The target was an ABM domain-containing protein from Acinetobacter.

Target sequence: MVIEQAQITVHAGQEQAFEKKFYEVSEVFRNTEGCQKFRLLRGIDHPQNYALVIQWTSKEIHEAFMQTAEFKQWFTAIKPFLAERIKMEHFERTL

Starting antibody Fv, numbered sequentially along each chain: VH: QVQLVESGGGVVRPGRSLRLSCAASGFTFSNHAMNWVRQAPGKGLEWVAYILYDSSAKYYRDSVKGRFTISRDDSKNTLYLQMNSLRTEDTAVYYCAREHSGEDSNDYVKGYLDVWGLGTTVTVSS VL: DIVMTQSPLSLSVTPGEPASISCRSSQSLLQPGDGNYLDWYLQKPGHSPQLLIYLASKRASGVPDRFSGSGSGTEYTLKISRVEAEDVGVYYCMQSLWHPYTFGQGTKLEIK

The two are predicted to dock like this:
């Protein structure tokens, strides 16, 4: 089990539109085998910044998901709101 | 068969307004993000503005932000650029350009400008 | 903003000979899983621009196979294997990864 943290920065003023679009296309995560749960967090200090936190069965399952048509459709839907490249890292739980 | 035709260009004095239109035909307009790109006389191409297929995102180059407004009317298959407080540096040929849509092919990647209009000329001079 | 730099800015080619145009970006245009968000356009004299190459290497519909694109990351090349008279014009690279979309300065290709 690994935890992905994806750091997402949206264009100024696009926060509500991004959250709406994310909600509309988030079913892809619920339907992906090995995607156990996810949360989209909005930055309090910097409202343009988001953390997408996903629990995956394994890092390899997440990497395979990124090669699917479903991931590409999801990315295509959210890309118009992004100000820069998504920064992604995998973590394991210590507690 | 796929076509974009701009109109609304002209000669105006600085500080005036113009509204450009771009009529689309031969494709499902509501599936595509749309862009305005301009070219000053003897100069290169310069991206101006972007609108997402559902109008939920609009972006502008910094030099026109606050003065120009991009919009679309999908019932009329028409893209617009409202240009207020025009300056001499806005003098250019203005092109509308269609952004590729994954729904028209198995290519889910977007961003490239696959259809361009003929251009309409805006001249801002005193 | 992502700065796009083309070289050369002007190119004079004998008909039938190859031509090569470089484009460099100030940031990587590679999106893992998608490819490189680098496109090439040709503007023939008196005409609007037309798409030649998208995703660095894919030819647009109707583009002759003498045009090829290559590169990844920050370095890209457009090649014409045998230049023809109809290839005259100004070639632009453009990044379409992040707004604002940005063009290179253009490369004017002329026949010698």

All complexes described here were modelled, and the binding outcomes drawn from them are predictions rather than measurements.

## Design 1: light-chain S28L

Judged against the starting design, the light-chain S28L variant's predicted hold on the target was neither firmer nor looser. Serine and leucine at this CDR-L1 position both hydrogen-bonded to target Arg85 through the backbone, which probably explains why the side chain mattered little. Ser28 stayed.

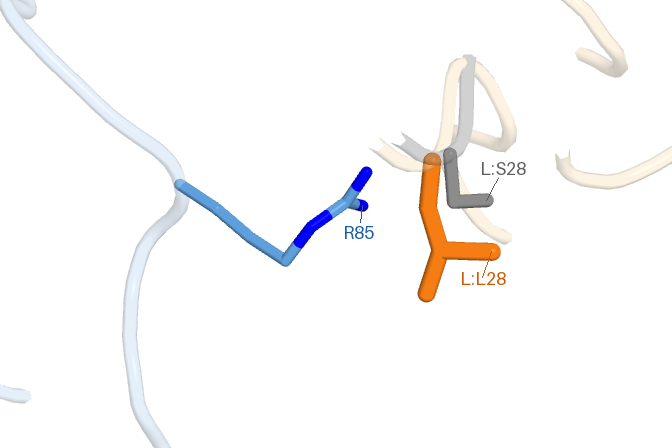
Light-chain S28L beside target Arg85, with the old side chain in gray, the new one in orange and the target in blue. These views use one predicted model apiece and draw its polar contacts as dashes; the text follows the consensus of the predictions, so the two can differ.

## Design 2: heavy-chain L52V

Predicted binding with heavy-chain L52V worsened sharply. In CDR-H2, Leu52 had rested against target Pro80 and Phe81. Valine is shorter and branches closer to the backbone, so it may have failed to reach this hydrophobic patch, although the variant could not be placed reliably enough to tell. Leucine was kept.

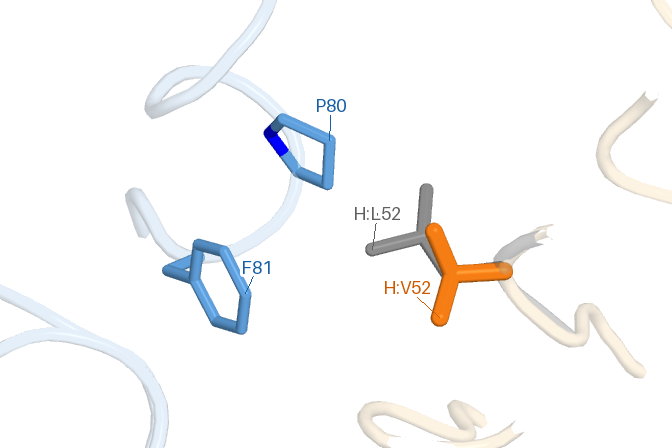
Heavy-chain L52V laid onto the earlier design's pose, with target Pro80 and Phe81.

## Design 3: light-chain L30D

Introducing light-chain L30D brought no real shift in predicted binding. Aspartate preserved the backbone hydrogen bond from this CDR-L1 position to target Arg85, but formed no salt bridge with it despite the opposite charge. The substitution was not carried forward.

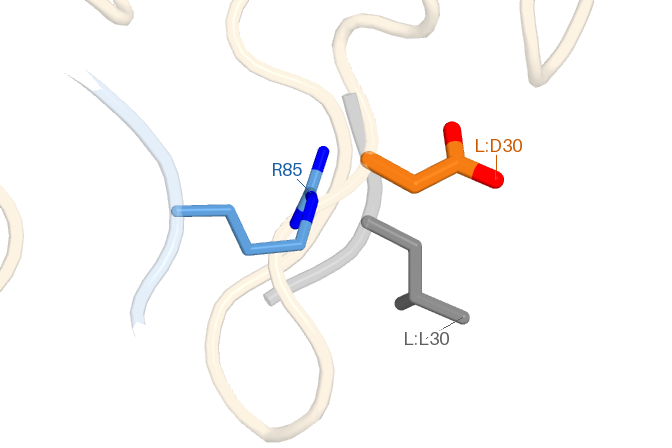
Light-chain L30D with target Arg85.

## Design 4: light-chain W98L

Compared with the start, the light-chain W98L variant's modelled hold was far firmer. In CDR-L3, tryptophan had touched target Leu82, Glu84 and Arg85, whereas leucine lay along Leu82, Ala83 and Glu84 of the same loop.

The effects spread through the light chain. Tyr37 gained packing against target Phe75, and Leu97 against target Arg85. Meanwhile, light-chain Ser28, Gly33 and Leu97 lost their backbone hydrogen bonds to target Arg85, Lys72 and Lys79, respectively. The smaller hydrophobic side chain plausibly let the loops settle into a fit worth more than those bonds. This became the best design so far.

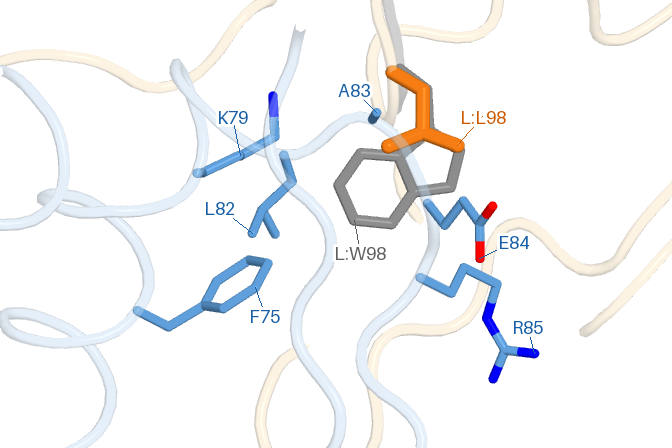
Light-chain W98L with target Phe75, Lys79 and Leu82 through Arg85.

## Design 5: light-chain S28A

With light-chain S28A, computed binding held level with the best design so far. Ser28 now only grazed target Arg85, and alanine did the same. The hydroxyl appeared dispensable, but removing it offered nothing, so serine remained.

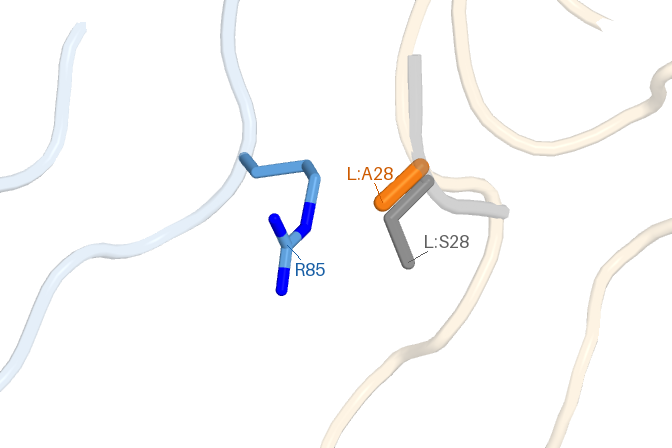
Light-chain S28A with target Arg85.

## Design 6: heavy-chain K110T

Introducing heavy-chain K110T gave an improvement in predicted binding. In the best design so far, this CDR-H3 lysine had made only marginal contact with target Lys79. Threonine instead packed against Thr76 in a target helix. Its short side chain may have fitted that surface better, and removing a positive charge near a target lysine may also have helped. K110T was carried forward alongside light-chain W98L.

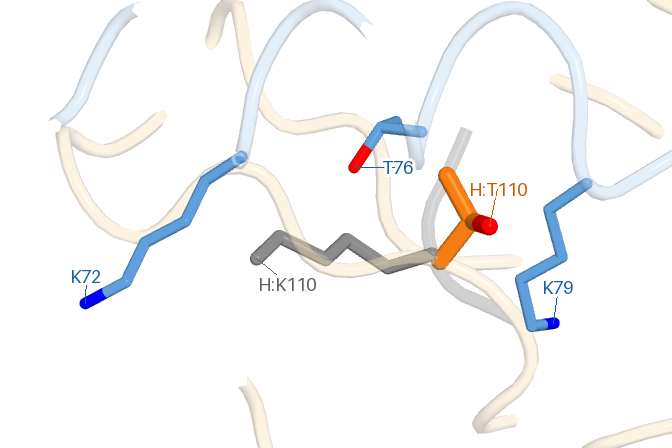
Heavy-chain K110T with target Lys72, Thr76 and Lys79.

## Design 7: light-chain Q31F

Judged against the best design so far, the light-chain Q31F variant's predicted hold was looser. Gln31 in CDR-L1 had leaned on target Phe75, and phenylalanine reached target Phe71, Ile86 and Met88 as well. An aromatic ring among hydrophobic residues looks favorable, so the contacts alone did not explain the decline. Its bulk may have been hard to accommodate, and the substitution was dropped.

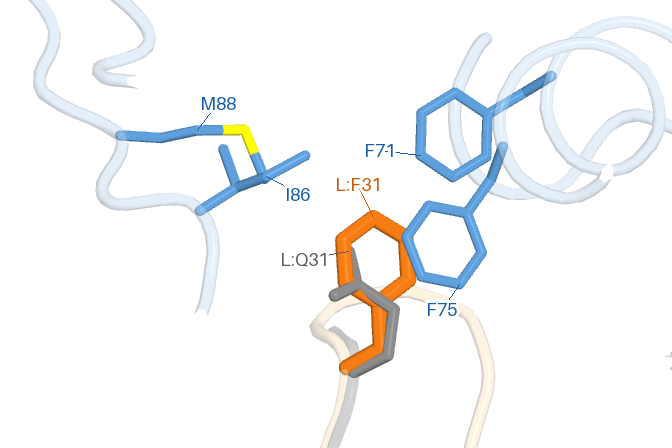
Light-chain Q31F with target Phe71, Phe75, Ile86 and Met88.

## Design 8: light-chain L30E

Modelled binding with light-chain L30E stayed about the same. The backbone hydrogen bond to target Arg85 persisted, while heavy-chain Leu52 lost its contact with target Phe81 at no evident cost. Although longer than aspartate, glutamate likewise found no salt bridge, and light-chain Leu30 was retained.

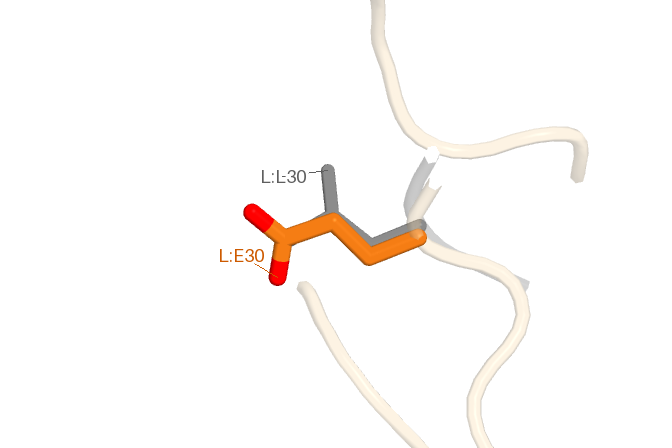
Light-chain L30E, with no target residue near enough to be drawn.

## Design 9: light-chain Q31S

Introducing light-chain Q31S produced a gain in predicted binding. Serine kept the contact that glutamine had made with target Phe75, and the gains appeared nearby. Light-chain Pro32 now packed against target Phe71 and Phe75, and light-chain Ser28 recovered its backbone hydrogen bond to target Arg85.

Read together with Q31F, this suggested that a small residue at position 31 left room for the rest of CDR-L1 to approach the target. Q31S joined the best design so far.

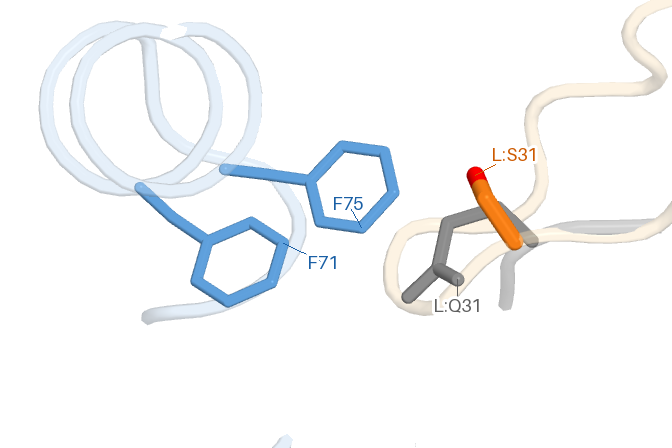
Light-chain Q31S with target Phe71 and Phe75.

## Design 10: heavy-chain Y108Q

Next to the best design so far, the heavy-chain Y108Q variant's computed hold was about as firm. In CDR-H3, tyrosine had lain across target Ala69, Lys72 and Gln73 and hydrogen-bonded to Gln73. Glutamine kept only the packing against target Gln73 and a backbone hydrogen bond to target Thr76. The ring's extra contacts apparently added little, but with no gain from the change, Tyr108 stayed.

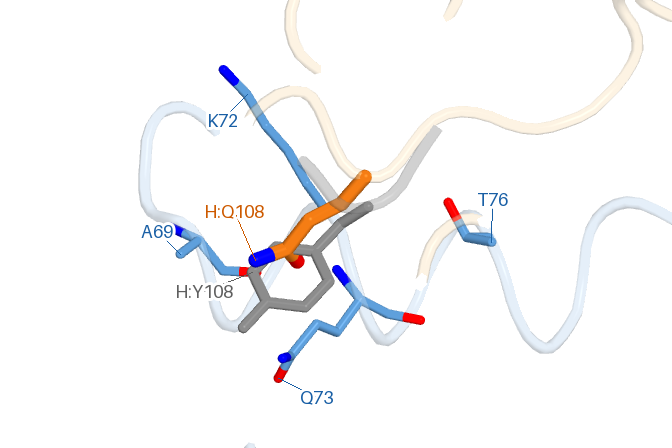
Heavy-chain Y108Q with target Ala69, Lys72, Gln73 and Thr76.

## Design 11: heavy-chain K58L

Predicted binding with heavy-chain K58L held steady. Both lysine and leucine at this CDR-H2 position merely brushed target Gln14, probably too peripheral a contact for charge or hydrophobicity to count. The substitution was set aside.

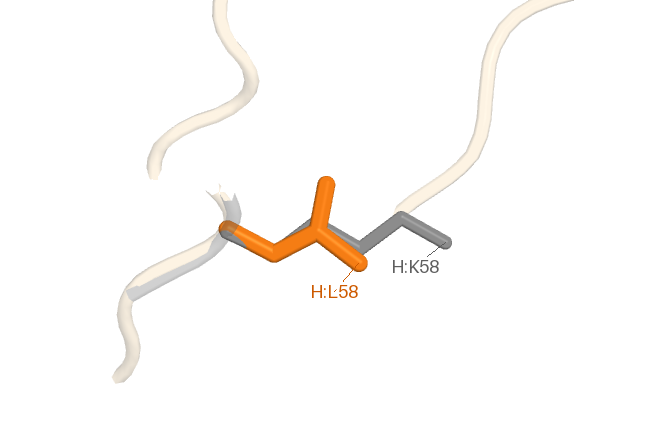
Heavy-chain K58L, with no target residue close enough to show.

## Design 12: light-chain S31P

Introducing light-chain S31P left expected binding essentially unchanged. Proline sat against target Phe75 as serine had, while light-chain Asp34 traded a hydrogen bond to target Gln67 for a backbone one to target Lys72. Proline is also compact, which supported the idea that size mattered more here than a hydroxyl. Ser31 was kept.

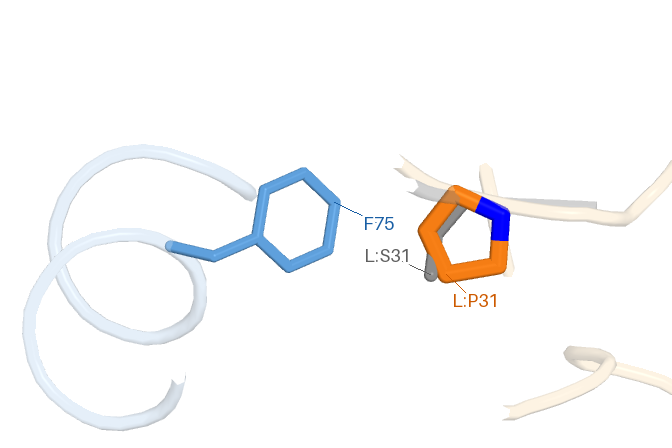
Light-chain S31P with target Phe75.

## Design 13: light-chain Y37F

Against the best design so far, the light-chain Y37F variant's modelled hold was neither tighter nor weaker. Either ring at this CDR-L1 position contacted target Phe75 and Lys79, suggesting that the ring did the work without help from the hydroxyl. Tyrosine remained.

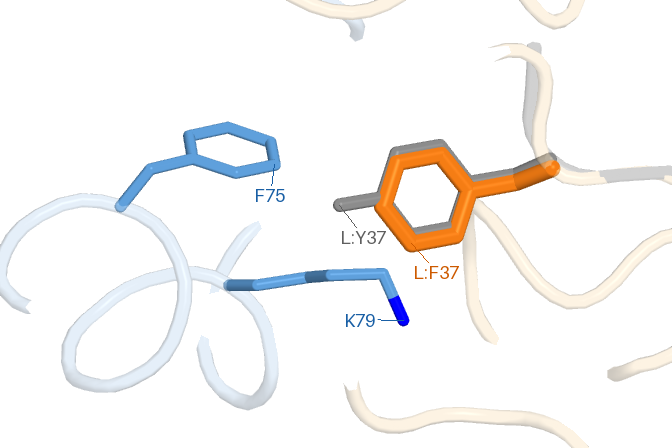
Light-chain Y37F with target Phe75 and Lys79.

## Design 14: light-chain L30Y

Computed binding with light-chain L30Y worsened. The residue's own backbone hydrogen bond to target Arg85 survived, but that of light-chain Ser28 was lost, as was the packing of light-chain Pro32 against target Phe71 and Phe75. These were the contacts that had arrived with Q31S. Aspartate and glutamate had been tolerated here, albeit before Q31S, so the bulky ring may have displaced the loop. Leu30 stayed.

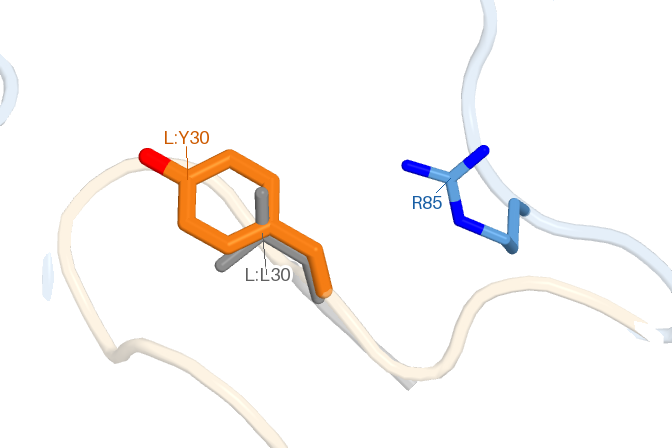
Light-chain L30Y with target Arg85.

## Design 15: light-chain H99W

Introducing light-chain H99W caused a steep decline in predicted binding. His99 in CDR-L3 had scarcely reached target His11 and Pro80. Tryptophan pressed against target Lys79 and Pro80, while neighboring light-chain Leu98 lost contact with target Ala83. The larger ring may have wedged the loop out of its close fit, and the substitution was discarded.

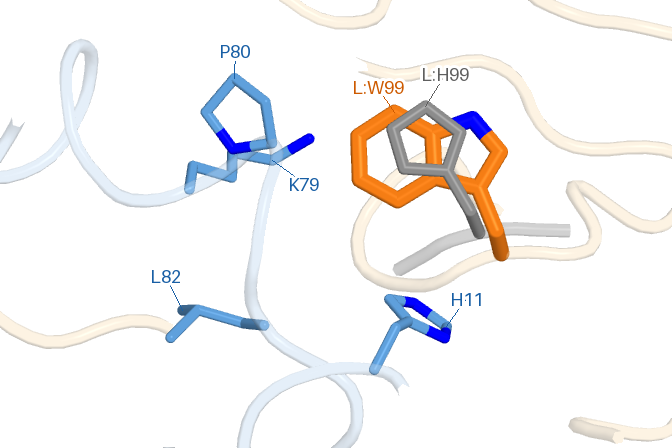
Light-chain H99W with target His11, Lys79, Pro80 and Leu82.

## Design 16: light-chain L98R

Judged against the best design so far, the light-chain L98R variant's predicted hold was far looser. Leucine had fitted against target Leu82, Ala83 and Glu84, but the arginine variant gave no dependable pose from which to read contacts. A long, charged side chain probably suited this site poorly, particularly with target Arg85 nearby. Leu98 was retained.

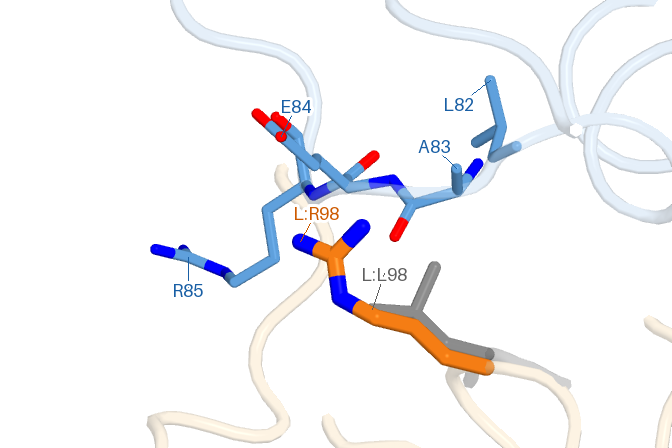
Light-chain L98R laid onto the earlier design's pose, with target Leu82, Ala83, Glu84 and Arg85.

## Design 17: heavy-chain Y53D

Modelled binding with heavy-chain Y53D held about level. Tyr53 in CDR-H2 had hydrogen-bonded to target Lys21, whereas aspartate made no consistent contact with the target. The bond seemed expendable, perhaps because heavy-chain Asp54 already paired with that lysine. The substitution was not adopted.

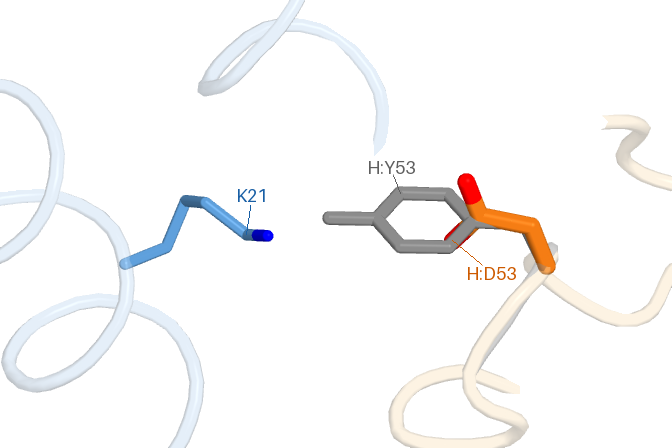
Heavy-chain Y53D with target Lys21.

## The final design and what the predictions favored

The best design overall combined light-chain Q31S/W98L with heavy-chain K110T, and was predicted to bind far better than the start.

Final sequence: VH: QVQLVESGGGVVRPGRSLRLSCAASGFTFSNHAMNWVRQAPGKGLEWVAYILYDSSAKYYRDSVKGRFTISRDDSKNTLYLQMNSLRTEDTAVYYCAREHSGEDSNDYVTGYLDVWGLGTTVTVSS VL: DIVMTQSPLSLSVTPGEPASISCRSSQSLLSPGDGNYLDWYLQKPGHSPQLLIYLASKRASGVPDRFSGSGSGTEYTLKISRVEAEDVGVYYCMQSLLHPYTFGQGTKLEIK

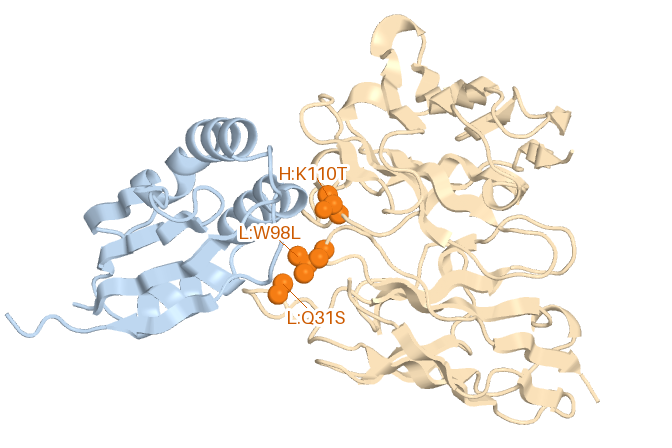
The whole final complex, with the target in pale blue, the antibody in pale orange and the side chains that differ from the start as orange spheres.

In the light chain, the predictions favored a medium-sized hydrophobic residue, leucine, at position 98 against target Leu82, Ala83 and Glu84. They also favored a compact residue, serine or proline, at position 31 beside target Phe75. With serine there, light-chain Pro32 covered target Phe71, Phe75, Ile86 and Met88. Either tyrosine or phenylalanine served at light-chain position 37, while positions 28 and 30 engaged target Arg85 through backbone hydrogen bonds and accepted several side chains.

In the heavy chain, the predictions favored leucine at position 52 against target Pro80 and Phe81, and a short, neutral threonine at position 110 against target Thr76. Heavy-chain Ala57 and Tyr59 also lined the Pro80 and Phe81 patch, and Asp54 formed a salt bridge with target Lys21, though none of these was varied.

The changes to avoid were valine at heavy-chain position 52, arginine or tryptophan at light-chain position 98, and large aromatic rings at light-chain positions 30, 31 and 99. Across these light-chain loops, the models favored side chains that appeared to leave their neighbors room to fit, even when a larger one touched more of the target.